Researcher: The target is a DUF2325 domain-containing protein from Bacillota, possibly just one domain of it: MSIVVIGGDHLGSIEKNLYAVGVQELTHISGRNSPAKAKLAISKKTDAVLVLTDYINHNTAAMAKNLAKAHSIPLIFAKRSWTSVAEKLKSEGIIGR

The starting nanobody, numbered sequentially along its chain, is: QVQLVESGGGLVQPGGSLRLSCAASRSLSSFLIMGWYRQAPGKERESVASHNGYGYIDYADSVKGRFTISRDNAKNTVYLQMNSLKPEDTAVYYCTTMDSRTFDISWGQGTQVTVSS

How does it sit?

Modeller: All structures and outcomes here are predictions, with no measurements behind them. The nanobody's CDR2 follows the target's loop from Thr53 to Asn57. CDR3 meets the next helix at His58, Ala61, Ala62 and Lys65, and also reaches Phe77 on a strand. CDR1 touches loop, helix and strand, while framework residues Tyr37 and Ser47 meet the target's Asn59.

Researcher: Is I33T, in CDR1, better, worse or a tie?

Modeller: Predicted to be better, so it becomes the current lead. Ile33 packs against the target's Asn57 and His58. Thr33 keeps the His58 packing and takes over hydrogen bonding to it from the binder's Tyr37. A small hydroxyl side chain seems to suit this polar spot.

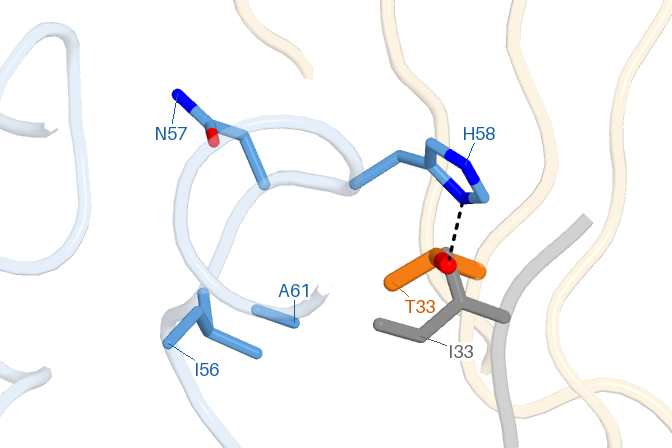
I33T beside target Ile56, Asn57, His58 and Ala61, with the old side chain gray, the new one orange and target residues blue. In every panel, a dashed line is a polar contact in that particular model; the discussion ignores those that don't recur across predictions.

Researcher: Does I105S, in CDR3, leave binding intact?

Modeller: No, it impairs predicted binding. Ile105 rests on the target's Ala62, whereas serine only grazes His58. Losing that hydrophobic contact is the likely cost.

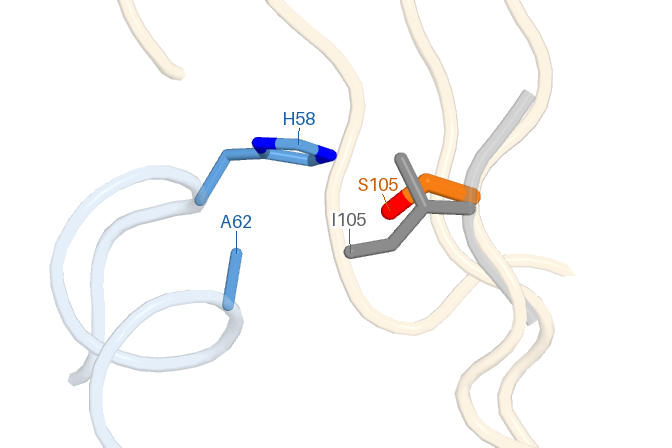
I105S with target His58 and Ala62.

Researcher: Does N52Q+Y54F, in CDR2, gain or lose affinity?

Modeller: It loses much of its predicted affinity and has no reliable pose. In the lead, Asn52 hydrogen-bonds to the target backbone at Asp54 and Ile56, and Tyr54 packs against Thr53, Asp54 and Lys79. Glutamine may be too long for those bonds, but the mutations aren't separated.

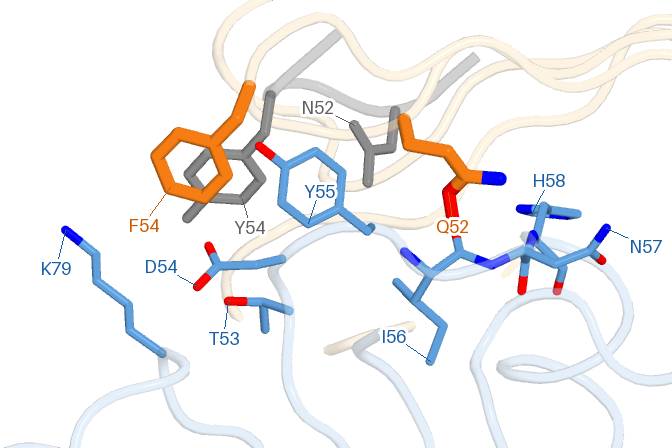
N52Q+Y54F along target Thr53 to His58, with Lys79.

Researcher: What does N52Y do to binding?

Modeller: It weakens predicted binding. Tyrosine packs against the target's Asp54 and Tyr55 and bonds to the Ile56 backbone, but loses the Asp54 bond. The pose shifts: the binder's Arg45 reaches Asn59, while Leu32 leaves Phe77 and Thr33 loses its His58 packing. The ring is probably too bulky.

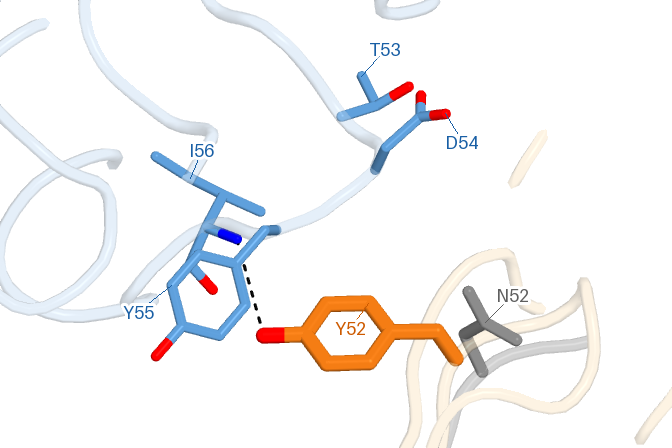
N52Y with target Thr53 to Ile56, the old binder laid onto the new pose.

Researcher: How would you rate N52M+D58Y+M98L, spanning CDR2 and CDR3?

Modeller: Far worse in the prediction, with no dependable pose. Methionine can't replace Asn52's hydrogen bonds. The binder's Asp58, which bonds to the target's Asn57, and Met98, which lies on Ala61 and Ala62, change too, so the blame can't be assigned.

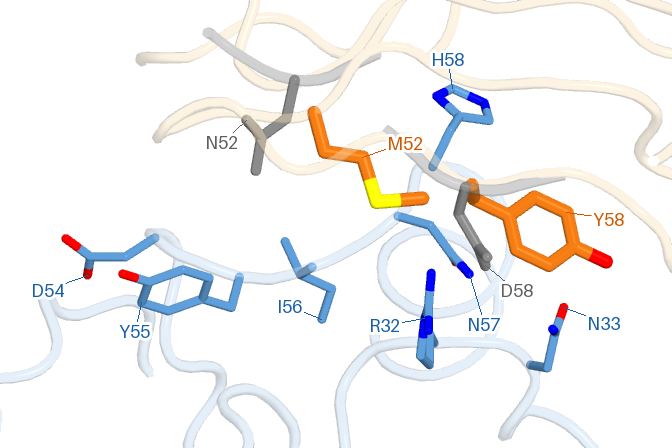
N52M and D58Y laid onto the earlier pose, near target Arg32, Asn33 and Asp54 to His58.

Researcher: Does binding survive Y54E?

Modeller: Yes, predicted binding is essentially untouched, and the lead stays. Glutamate keeps the contact with the target's Asp54, gives up Thr53, and swaps packing on Lys79 for a salt bridge. The ring appears dispensable.

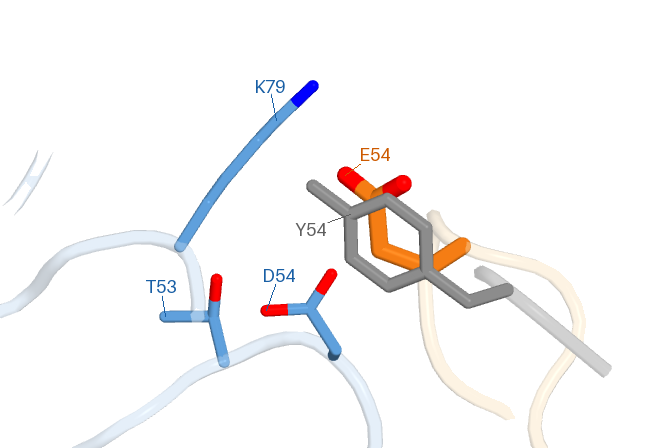
Y54E with target Thr53, Asp54 and Lys79.

Researcher: Does affinity rise or fall with L32Y+Y56I, in CDR1 and CDR2?

Modeller: Predicted affinity falls sharply, and the pose is uncertain. In the lead, Leu32 sits against the target's Thr53 and Phe77, and Tyr56 lies along Tyr55, Ile56 and Asn57. Tyrosine may crowd Leu32's site, though either mutation could be responsible.

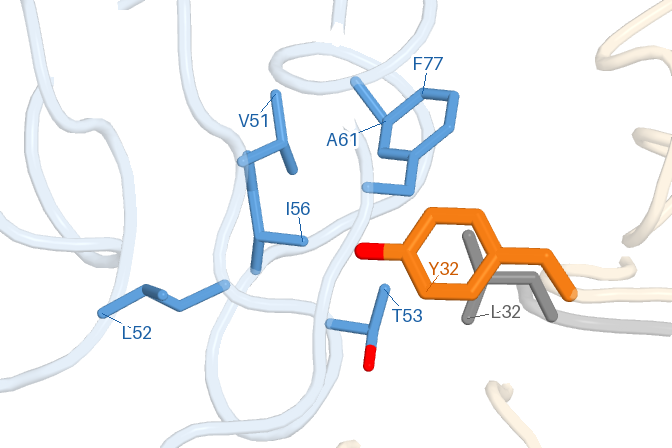
L32Y among target Val51, Leu52, Thr53, Ile56, Ala61 and Phe77.

Researcher: What is the effect of L32V+Y59R?

Modeller: Binding is predicted to weaken. Valine keeps the target's Phe77 but no longer reaches Thr53, although the binder's Met98 gains Phe77. Binder position 59, in CDR2, makes no lasting contact either way, so the shorter Val32 is the likelier cause.

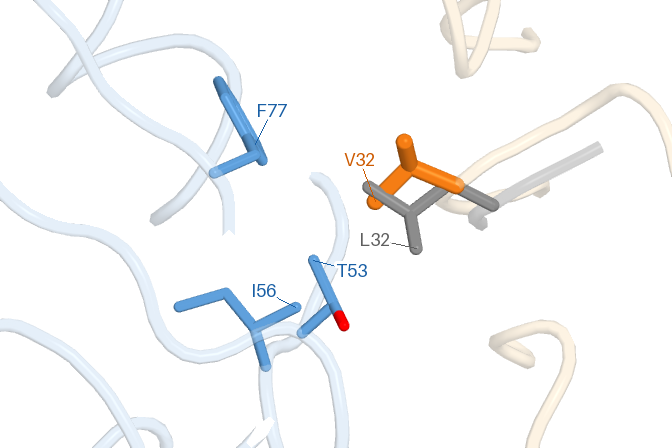
L32V with target Thr53, Ile56 and Phe77.

Researcher: Where does L32E+Y59R rank against the current lead?

Modeller: It's predicted to be far worse, without a trustworthy pose. Only position 32 differs from the previous design, so glutamate accounts for the extra loss. Presumably a charge is costly to bury beside the target's Phe77.

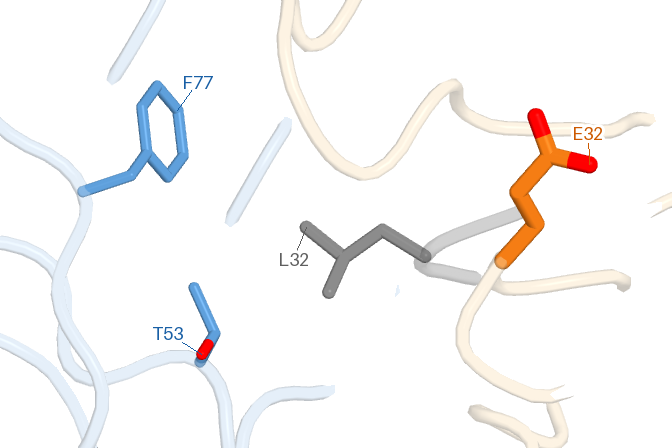
L32E laid onto the earlier pose, with target Thr53 and Phe77.

Researcher: Does S50N+Y56I+F103A preserve binding?

Modeller: No, predicted binding suffers badly, and no pose is convincing. In the lead, CDR2's Ser50 touches the target's Asn57 and bonds to the His58 backbone, while CDR3's Phe103 packs against Phe77. Asparagine may crowd the first site and alanine vacate the second, with Tyr56's loop contacts also at stake.

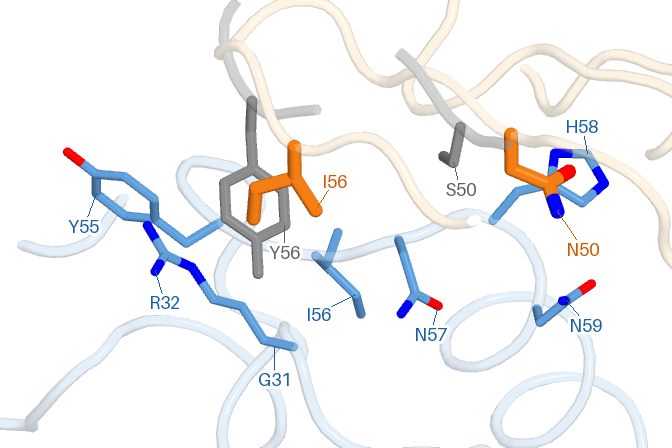
Y56I and S50N near target Gly31, Arg32 and Tyr55 to Asn59.

Researcher: Does Y54N+S100R+F103H gain or lose affinity?

Modeller: It gains predicted affinity and becomes the current lead. Asn54 only brushes the target's Thr53 and Asp54, and CDR3's position 100 has no steady partner before or after. Like phenylalanine, His103 packs against Phe77 and bonds to Lys65 through its own backbone. The binder's Met98 also picks up Phe77, but the contacts don't reveal which mutation helps.

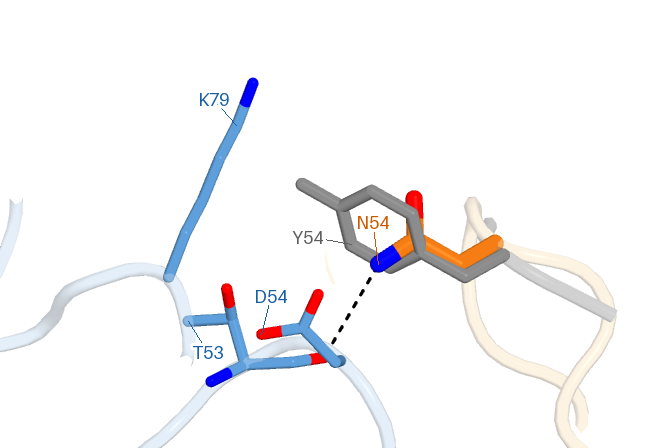
Y54N with target Thr53, Asp54 and Lys79.

Researcher: What does T33E+N54Y+T97K do?

Modeller: It greatly weakens modelled binding and leaves the pose unresolved. Tyrosine at 54 is tolerated in earlier designs, so suspicion falls on the new charges. Both land near the target's His58, which Thr33 bonds to and CDR3's Thr97 grazes in the lead.

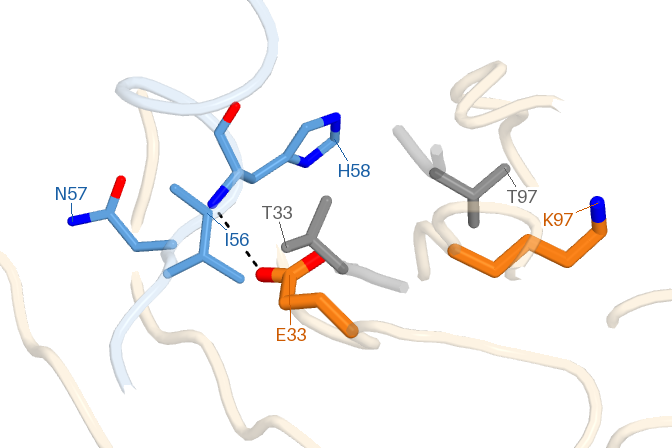
T33E and T97K with target Ile56, Asn57 and His58.

Researcher: Better, worse or a tie for S50Q+Y56Q+M98K?

Modeller: Far worse by prediction, with no credible pose. Lysine replaces Met98 at the target's hydrophobic Ala61 and Phe77, and glutamines replace Ser50 and Tyr56 along the loop. Buried charge or crowding could explain it, but neither is isolated.

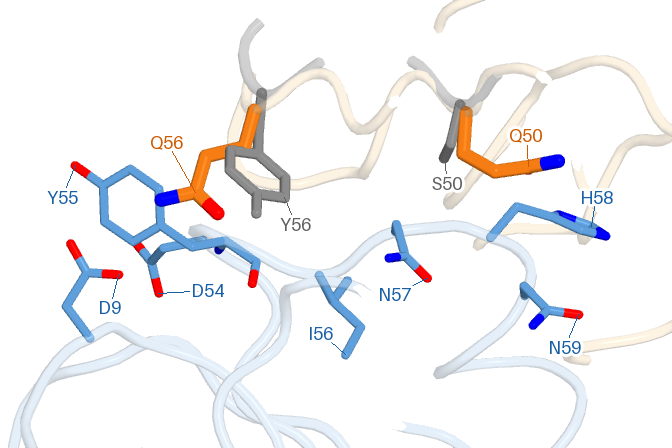
Y56Q and S50Q laid onto the earlier pose, near target Asp9 and Asp54 to Asn59.

Researcher: Does S30D, in CDR1, leave binding intact?

Modeller: Yes, predicted binding holds steady, and the lead stays. Neither side chain keeps contact with the target, which probably explains why.

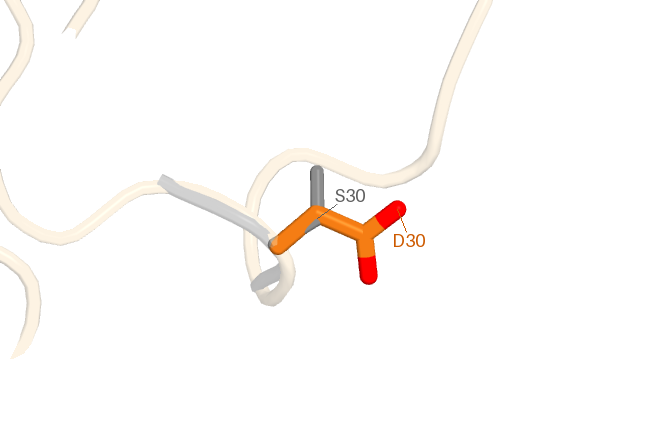
S30D, with no target residue close enough to draw.

Researcher: Which way does affinity go with G53L+Y56R, in CDR2?

Modeller: Predicted affinity rises, making this the current lead. Binder position 53 has no persistent contact before or after, and of Tyr56's partners, Arg56 keeps only the target's Tyr55. The binder's Asn52 loses its bond to Asp54, and Asp58 its bond to Asn57. However, Leu32 and Thr33 gain packing on the target's Ile56, and Thr33 on Asn57. A snugger CDR1 may explain the gain, though neither mutation can be credited alone.

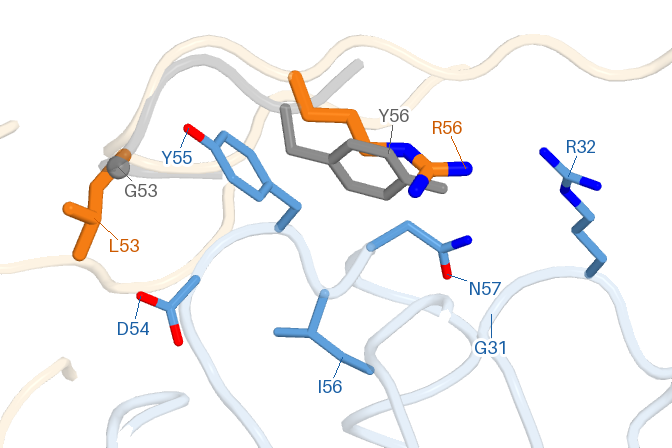
Y56R and G53L near target Gly31, Arg32 and Asp54 to Asn57.

Researcher: What does R56P do to binding?

Modeller: It weakens predicted binding severely. Proline still touches the target's Tyr55 and adds Arg32, while the binder's Asp58 gains a salt bridge to Arg32 and a bond to Asn57. But CDR1's newly gained packing disappears. Proline's rigid backbone may reshape CDR2 and disturb that fit.

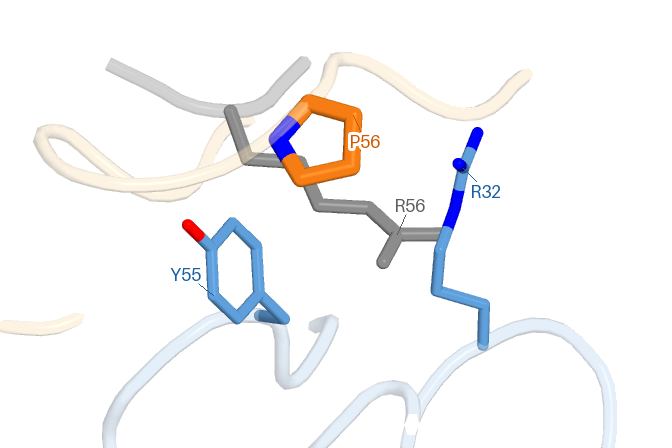
R56P with target Arg32 and Tyr55.

Researcher: Which design is best overall?

Modeller: The one carrying I33T+G53L+Y54N+Y56R+S100R+F103H. It's predicted to bind far better than the start, with a confidently modelled interface: QVQLVESGGGLVQPGGSLRLSCAASRSLSSFLTMGWYRQAPGKERESVASHNLNGRIDYADSVKGRFTISRDNAKNTVYLQMNSLKPEDTAVYYCTTMDRRTHDISWGQGTQVTVSS

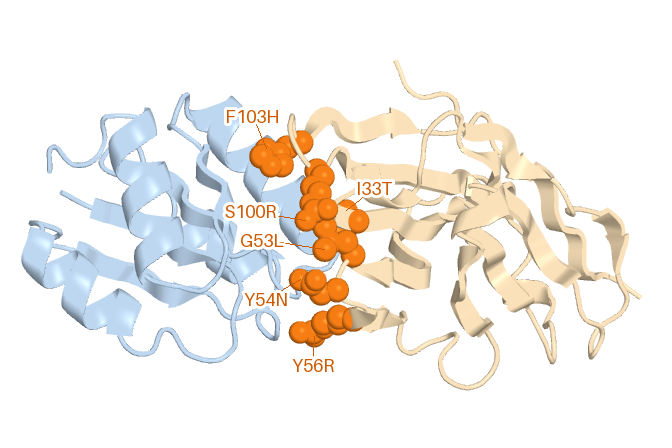
The final complex, with the target pale blue, the binder pale orange and side chains that differ from the start as orange spheres.

Researcher: So what does this target want from a binder?

Modeller: The predictions favor small polar side chains along its loop and the start of its helix. Thr33 and Thr96 hydrogen-bond to the target's His58, Ser50 to that residue's backbone, and Asn52 to the loop backbone, with Tyr37 bonding to Asn59.

Beside these, they favor hydrophobic packing: Leu32 on the target's Thr53 and Ile56, Met98 on Ala61 and Phe77, and Ile105 on Ala62. The best design also keeps a ring at 103 against Phe77 and Asp104's salt bridge to Lys65, though that bridge is never tested. Binder positions 30 and 54 allow some variation.

They disfavor a charge at binder position 32, bulk at 52, proline at 56 and a small polar residue at 105. Charges at 33, 97 or 98 and larger residues at 50 are suspect too, but only from combined mutations.